The starting design was a nanobody of 123 residues, set against a PadR family transcriptional regulator from Saccharothrix saharensis.

Target sequence: MTPHTRVVLAAVLANHARGEETYGSAVSTERGMYPATVIPILHRIEVLGWLTSRVESDDEWPGDRPRRRYYRPVPGYDARIRDALAEADRRRPLPTLAPLPAKRRTNPG

Starting nanobody, numbered sequentially along the chain: QVQLQESGGGLVQPGGSLRLSCAASGDTSRIAVVGWYRQAPGHQRELVAVKRSDGSTNYTESVKGRFTISRDNARKMVYLQMNSLKPEDTAVYYCNALKLRGPPWLLDDDDYWGQGTQVTVSS

Here is the predicted structure of the unmutated complex.
């Protein structure tokens, strides 16, 4: 699991804990990653069946920008994603991710 | 290494049907996902359908109820049955396979792509 994939999954879990879906440019802005890096990661994780997505509806879309694709964990997969991140950290620790508690929304340093 | 080759594209009238085929060869062990993507002129390549090793599927919204992905493991074939075709379905269609390198939680895999087959829907 690459460091970029770990950052993207951590962002998805953080948003999900707040009852929010995730879109690529939000991750890019919040985590300092290019959209060209984030979007393929979200797509691949959805293709593997861990995330699901929807395109922004006509009622949600203001029309002045491209439609967003909103991602969320497949029901019940938030725990599986959390376990995968924990296993990846045990094998190759990333200090900025290791102390992040599942129920808090603070940025770790 | 996996090799993929598409066939079955062509010219069809609106409301018609086509069946795309994708033959897989080489080391097809540990293929976790098979899928179809399409690319229209001036657009980015988009997902059409995927089928996972557990049998689960996903379809892009514009093709739900009209397209069906299937897989024949014995023949190493992937199919896309396309019914009720619309001009908006005009694109080059690509077969795709994701092959795992290790345990699924590593999210470490290789993409394999075919060369594409043209589907044209015109009135």

Nothing was measured in a lab, so every structure and outcome here is a computer prediction.

The nanobody sat across a target helix carrying H43, R44, E46, V47 and L48. Its framework met the target's H43, with Y37 making a hydrogen bond and L47 resting alongside. V33 in CDR1 and L98 in CDR3 lay against the target's V47 and L48, while R52 in CDR2 hydrogen bonded to the backbone of E46 and V47 and touched G49.

The rest of CDR3 spread more widely. W105 lay along a second target helix at A84, E87 and R91. L106 made a backbone hydrogen bond with the target's M1, L107 touched M1 and W50, and D109 and D111 formed salt bridges with R44. Each mutant was built from the best design so far, and its edits were kept only if it did better.

The first mutant combined W to V at position 105 with L to W at position 106, and was predicted to be about as good a binder as the start. The smaller V105 still touched the target's A84 and E87 but no longer reached R91. W106 kept the backbone bond to M1 and picked up R91 itself. One tryptophan may simply have covered for the other, since a flat ring lies well against an arginine side chain. Neither edit was kept.

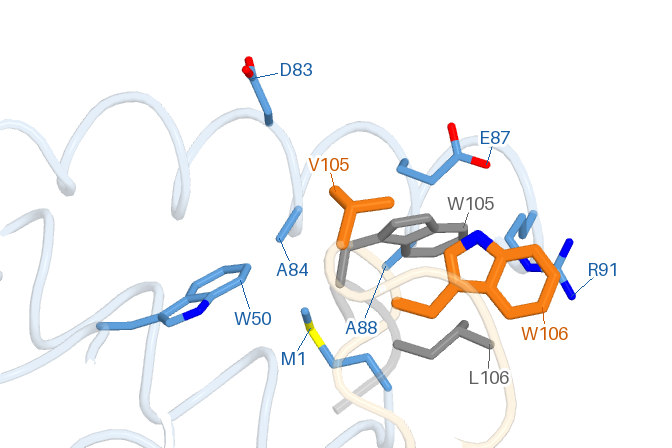
W to V at position 105 and L to W at position 106 near the target's M1, A84, E87 and R91, with old side chains gray, new ones orange and target residues blue. In every panel, a dashed line is a polar contact in that particular model; the description keeps to bonds found in a majority of the models.

With R to T at position 52, the binder showed a large loss of predicted affinity compared with the start. The arginine had bonded to the target backbone at E46 and V47, where the helix gives way to a loop. Helix ends expose carbonyl oxygens that welcome a positively charged hydrogen bond donor, and threonine was probably too short to reach them. The mutant had no reliable placement on the target.

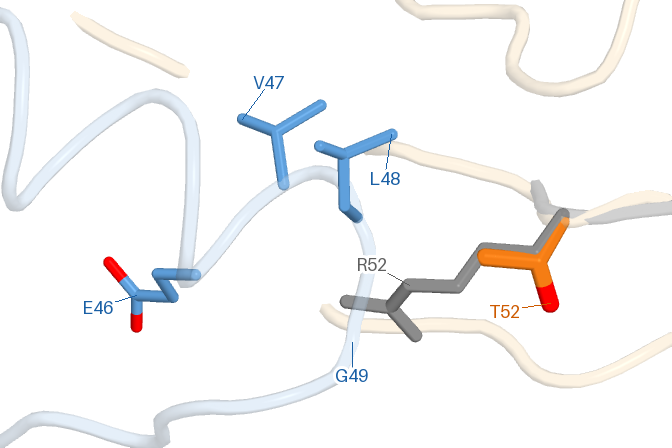
R to T at position 52, laid onto the earlier design's pose beside the target's E46, V47, L48 and G49.

Binding with R to L at position 52 was predicted to worsen sharply. Leucine can mimic the greasy stem of an arginine, which might suit the target's G49, but its side chain offers no hydrogen bonds to the backbone of E46 and V47. The modelled complex did not settle into a dependable arrangement.

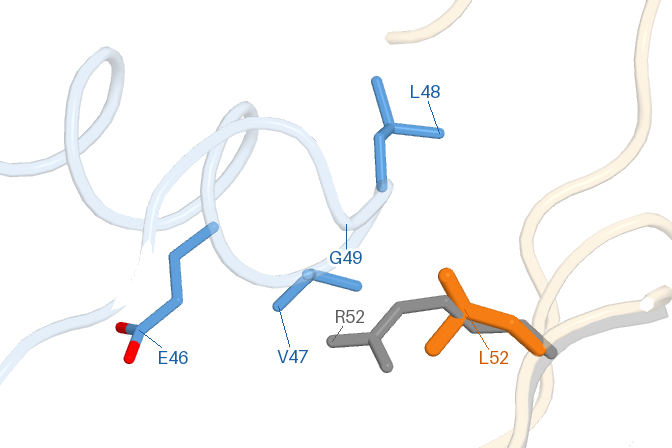
R to L at position 52, overlaid on the earlier pose with target residues E46 to G49.

Changing R to K at position 52 made the nanobody a much poorer predicted binder than the start, and left its position on the target uncertain. Lysine keeps the positive charge and most of the length, so charge alone seemed insufficient. Arginine's flat guanidinium group can donate hydrogen bonds to neighbouring carbonyls at once, a geometry that lysine's amine matches poorly.

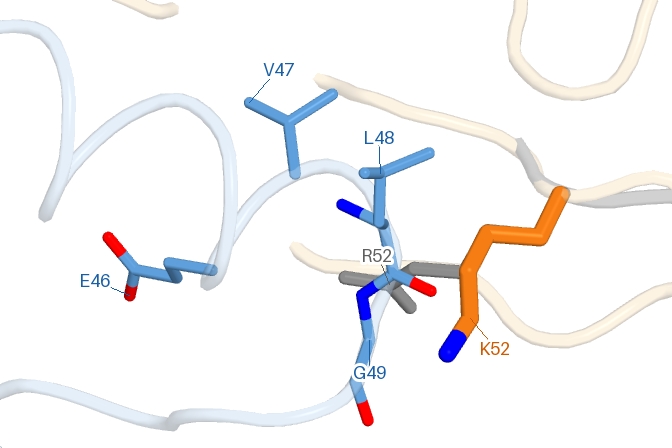
R to K at position 52, placed on the earlier pose next to the target's E46, V47 and G49.

The mutant carrying V to W at position 33 showed a steep drop in computed affinity. The binder's valine had fitted against the target's V47 and L48, a small hydrophobic side chain meeting others of its kind. Tryptophan is hydrophobic too, but far bulkier. No trustworthy pose emerged, and crowding is a plausible reason.

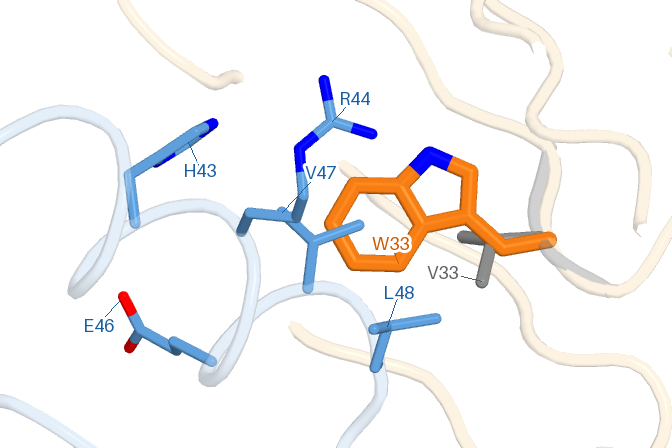
V to W at position 33, laid onto the earlier pose near the target's H43, V47 and L48.

Binding with P to Y at position 104 and W to R at position 105 was predicted to become much weaker. P104 had only grazed the target's W50, while W105 had covered A84, E87 and R91. The mutant's own contacts could not be read with confidence. An arginine may have been unwelcome over an alanine and near the target's R91, or replacing the rigid proline with tyrosine may have reshaped the loop. The pair did not separate these possibilities.

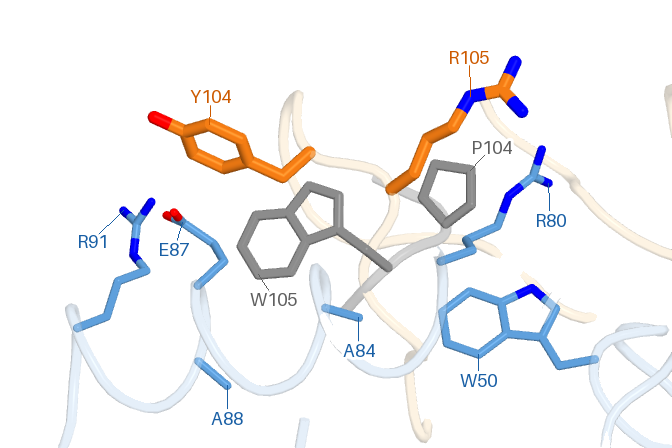
P to Y at position 104 and W to R at position 105, with the target's W50, A84, E87 and R91.

Together, L to R at position 107 and D to G at position 111 made a far poorer binder than the start in the prediction. L107 had been tucked against the target's M1 and W50, and D111 had paired with R44. The edits put a charge into a hydrophobic contact and removed a salt bridge partner. Either could have contributed, and no convincing binding mode remained.

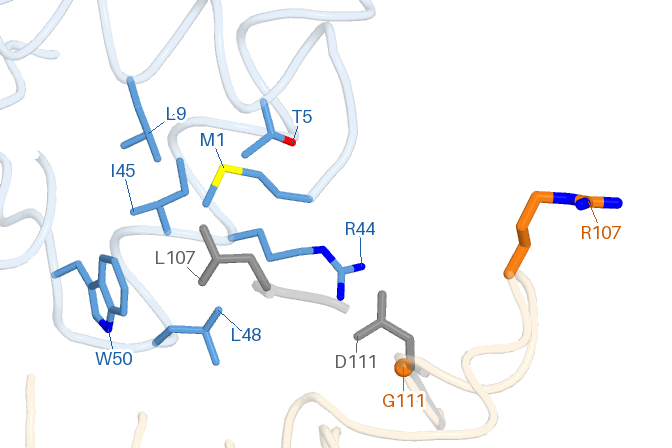
L to R at position 107 and D to G at position 111, overlaid on the earlier pose near the target's M1, R44 and W50.

With V to F at position 33 and W to L at position 105, the binder showed a large fall in expected affinity and no clear placement. Phenylalanine put another big ring where valine had met the target's V47 and L48, echoing the tryptophan mutant. That made position 33 the natural suspect, though the smaller side chain facing the target's A84 and E87 may also have mattered.

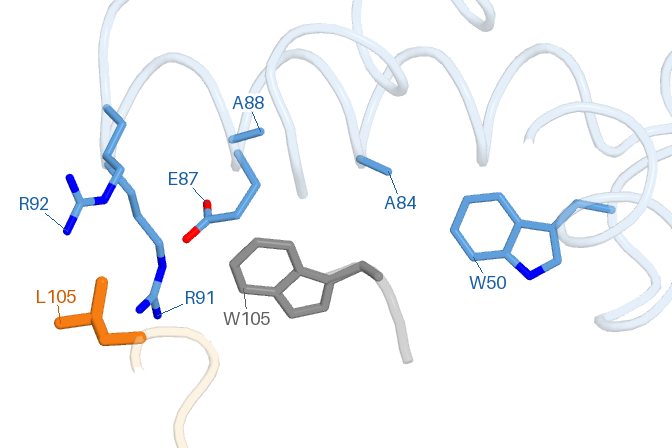
W to L at position 105, laid onto the earlier pose beside the target's A84, E87 and R91.

Binding with R to T at position 52 and D to E at position 109 was predicted to worsen greatly. Glutamate kept the negative charge that had paired with the target's R44, but the arginine's bonds to the backbone of E46 and V47 were again unavailable, and the pose was unresolved. The threonine had done similar damage alone, so this said little about E109.

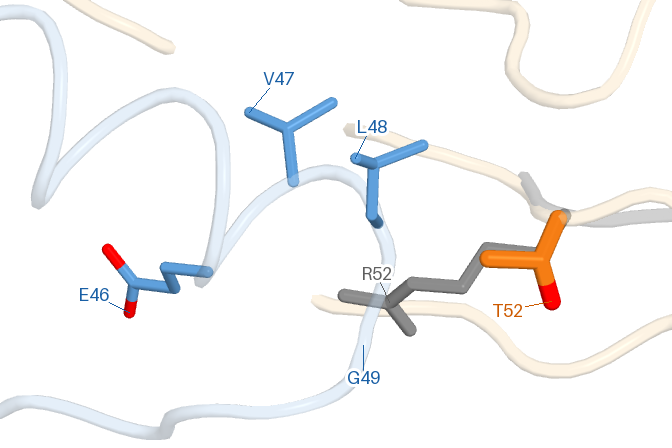
R to T at position 52, set on the earlier pose with the target's E46, V47, L48 and G49.

Changing D to R at position 111 made the nanobody a poorer predicted binder than the start. The aspartate had formed a salt bridge with the target's R44, and the edit put a like charge in its place. Repulsion is a reasonable explanation, although the mutant's placement was too uncertain to confirm it.

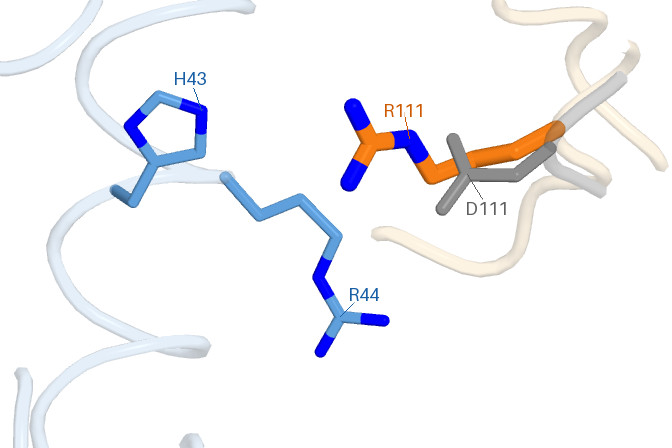
D to R at position 111, shown with the target's H43 and R44.

The mutant carrying W to T at position 105 and L to F at position 106 showed a loss of predicted affinity. T105 touched only the target's A84, giving up E87 and R91, while F106 held the backbone bond to M1 and reached R91. This resembled the first mutant, except that the E87 contact was gone. Threonine is shaped like valine but more polar, which may have suited this surface less, though the ring at 106 differed too.

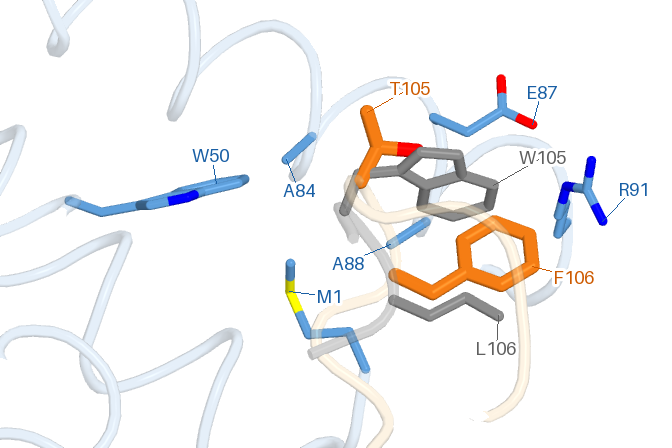
W to T at position 105 and L to F at position 106, near the target's M1, A84, E87 and R91.

Binding with L to K at position 98 was predicted to deteriorate badly. The binder's leucine had shared the target's V47 and L48 with V33. Lysine brought a charge to that hydrophobic patch, close to the target's positive R44, and burying it there would probably be costly. The prediction found no firm way to seat this mutant.

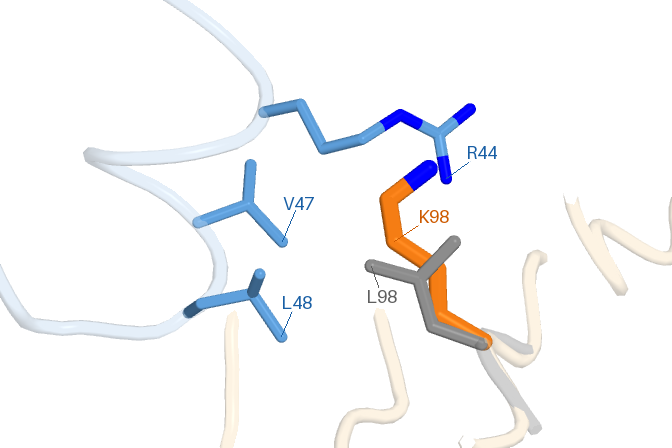
L to K at position 98, laid onto the earlier pose by the target's R44, V47 and L48.

The pairing of P to I at position 104 with D to L at position 109 made a better predicted binder than the start. I104 rested properly on the target's W50, which proline had only brushed. L109 gave up the salt bridge but stayed against R44 and also reached L48. An exposed salt bridge competes with water, so extra hydrophobic contact may have been worth more, though the gain could have come from either edit. Both were carried forward in the new best design so far.

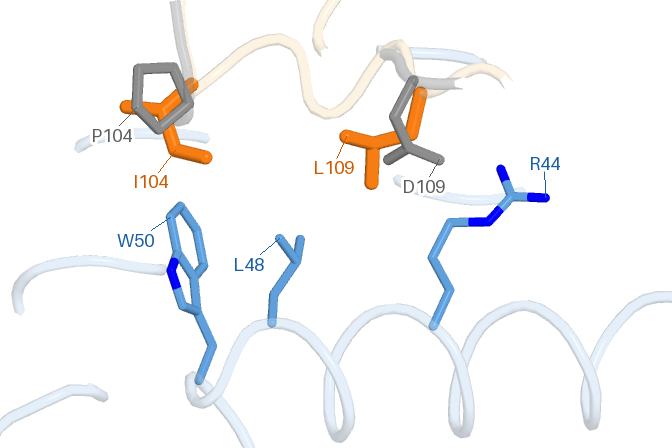
P to I at position 104 and D to L at position 109, with the target's R44, L48 and W50.

Compared with that design, the binder carrying R to F at position 52 showed a large loss of computed affinity. The arginine had still been bonded to the target backbone at E46 and V47, while touching L48 and G49. Phenylalanine is flat like a guanidinium group but cannot donate those bonds, which probably explains why no reliable pose was found.

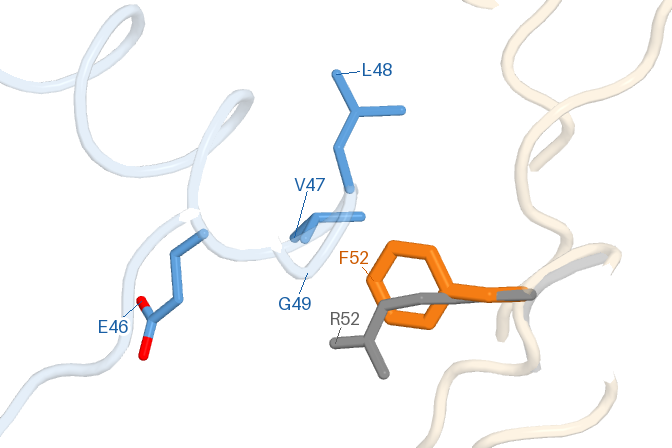
R to F at position 52, overlaid on the earlier pose beside target residues E46 to G49.

Binding with W to F at position 105 and L to V at position 109 was predicted to improve. F105 kept the target's A84 and E87, let go of R91 and gained W50, while V109 touched R44 and L48 just as leucine had. Elsewhere, the binder's L98 gained contact with L48, L106 with A88 and L107 with I45. The smaller side chains may have let CDR3 settle closer, though neither edit could be credited alone. This mutant became the best design so far.

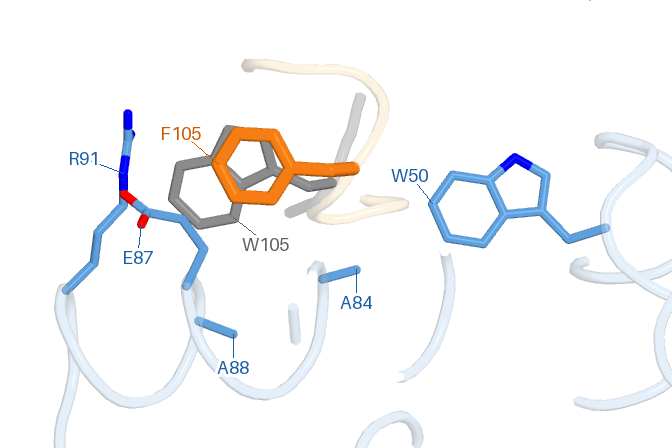
W to F at position 105 among the target's W50, A84, E87, A88 and R91.

Adding K to E at position 99 and V to F at position 109 made a poorer predicted binder than the best design so far. Position 99 had no lasting target contact before or after. F109 kept the target's L48 but lost R44. The binder's R52 gained L48, but L98 and L107 slipped off it, and L106 left A88. The ring may have displaced its neighbours, although an effect of the charge reversal at 99 could not be excluded. Both edits were dropped.

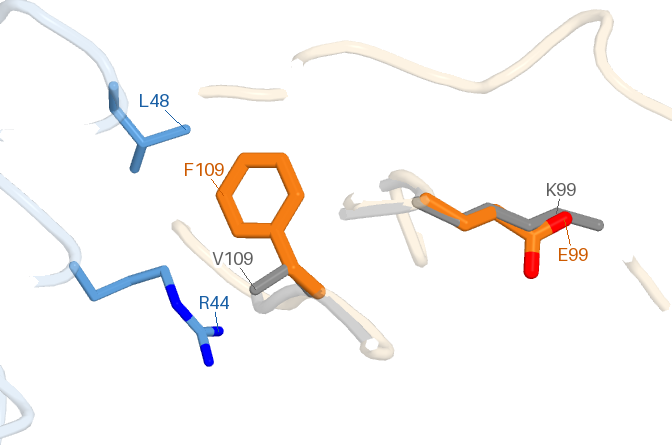
K to E at position 99 and V to F at position 109, with the target's R44 and L48.

With F to I at position 105, the binder showed a gain in predicted affinity over the best design so far. Phenylalanine had touched the target's W50, A84 and E87, whereas isoleucine sat on D83 and A84. The contacts alone do not explain the gain, though a compact, branched hydrophobic side chain may fit well over the small A84. The edit was kept.

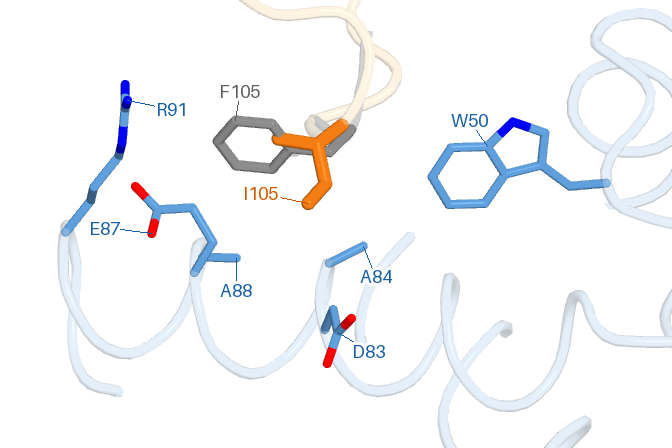
F to I at position 105, near the target's W50, D83, A84 and E87.

Binding with A to G at position 32 was predicted to worsen. The alanine in CDR1 had made only glancing contact with the target's L48, and glycine made no steady contact at all. The neighbouring V33 lost the target's V47, and a salt bridge gained between the binder's D111 and R44 did not make up the difference. Glycine's flexibility may have loosened the backbone that holds V33 in place, and the alanine stayed.

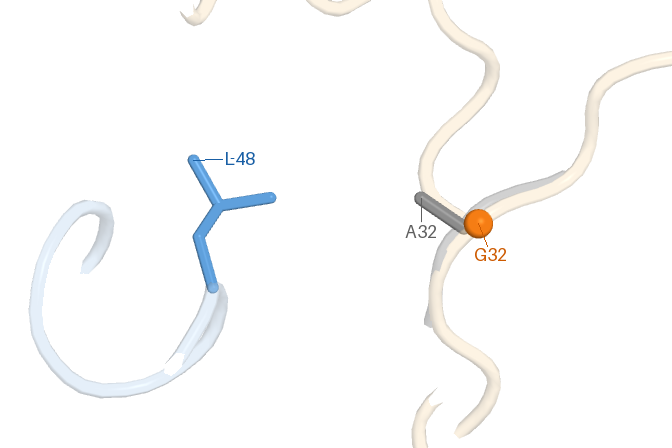
A to G at position 32, beside the target's L48.

Combining R to Q at position 52 with D to W at position 108 made a much poorer predicted binder than the best design so far, with no dependable pose. R52 had bonded to the target backbone at E46 and V47, and D108 to the backbone of M1. Glutamine can donate hydrogen bonds but is shorter than arginine and uncharged, and tryptophan cannot accept a bond as aspartate does. The result fitted the other changes at 52, so the cost of W108 remained unknown.

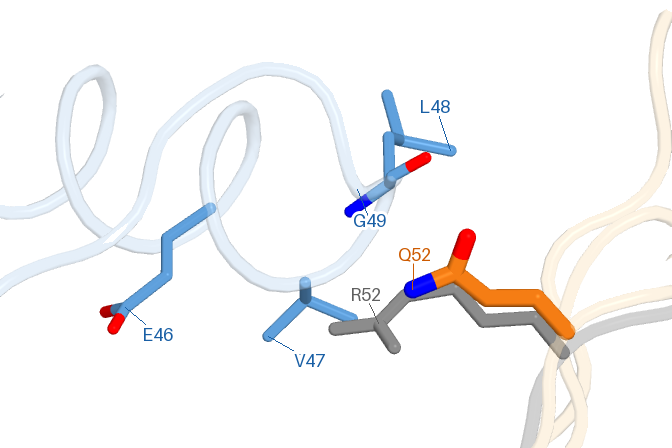
R to Q at position 52, laid onto the earlier pose with the target's E46, V47, L48 and G49.

The best design overall differed from the start by P to I at position 104, W to I at position 105 and D to V at position 109, all in CDR3. It was predicted to bind far better than the start, with a confidently modelled interface.

Final sequence: QVQLQESGGGLVQPGGSLRLSCAASGDTSRIAVVGWYRQAPGHQRELVAVKRSDGSTNYTESVKGRFTISRDNARKMVYLQMNSLKPEDTAVYYCNALKLRGPIILLDVDDYWGQGTQVTVSS

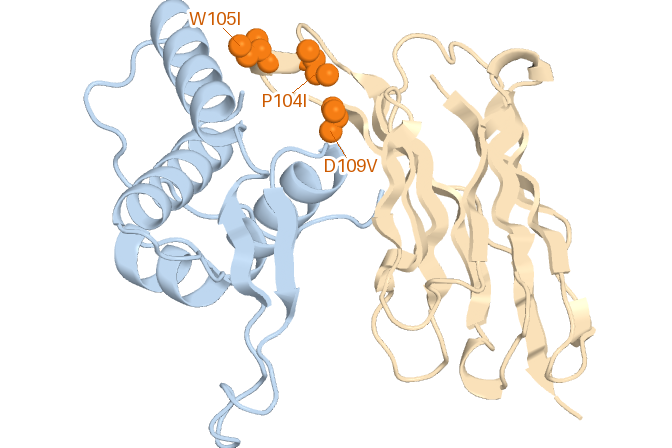
The final complex, with the target pale blue, the binder pale orange and the side chains that differ from the start as orange spheres.

The predictions favored a binder built around the target's V47 and L48. Modest hydrophobic side chains covered that patch from binder positions 33, 50, 98, 107 and 109, with alanine at 32 apparently supporting them. Arginine at 52 bonded to the backbone at the end of the helix, and every mutant lacking it fared far worse. Y37 and L47 of the binder held the target's H43, and D108 bonded to the backbone of M1, though none of these was tested alone.

In CDR3, the predictions favored isoleucine at 105 against the target's D83 and A84, with L106 covering E87, A88 and R91. Isoleucine at 104 and valine at 109 belonged to successful pairs of edits, and the final interface did without salt bridges to R44. The changes to avoid were replacing R52, a large ring at 33, glycine at 32 and a positive charge at 98 or 111. Arginine at 105 or 107 and phenylalanine at 109 also looked unpromising, though each appeared only alongside another edit.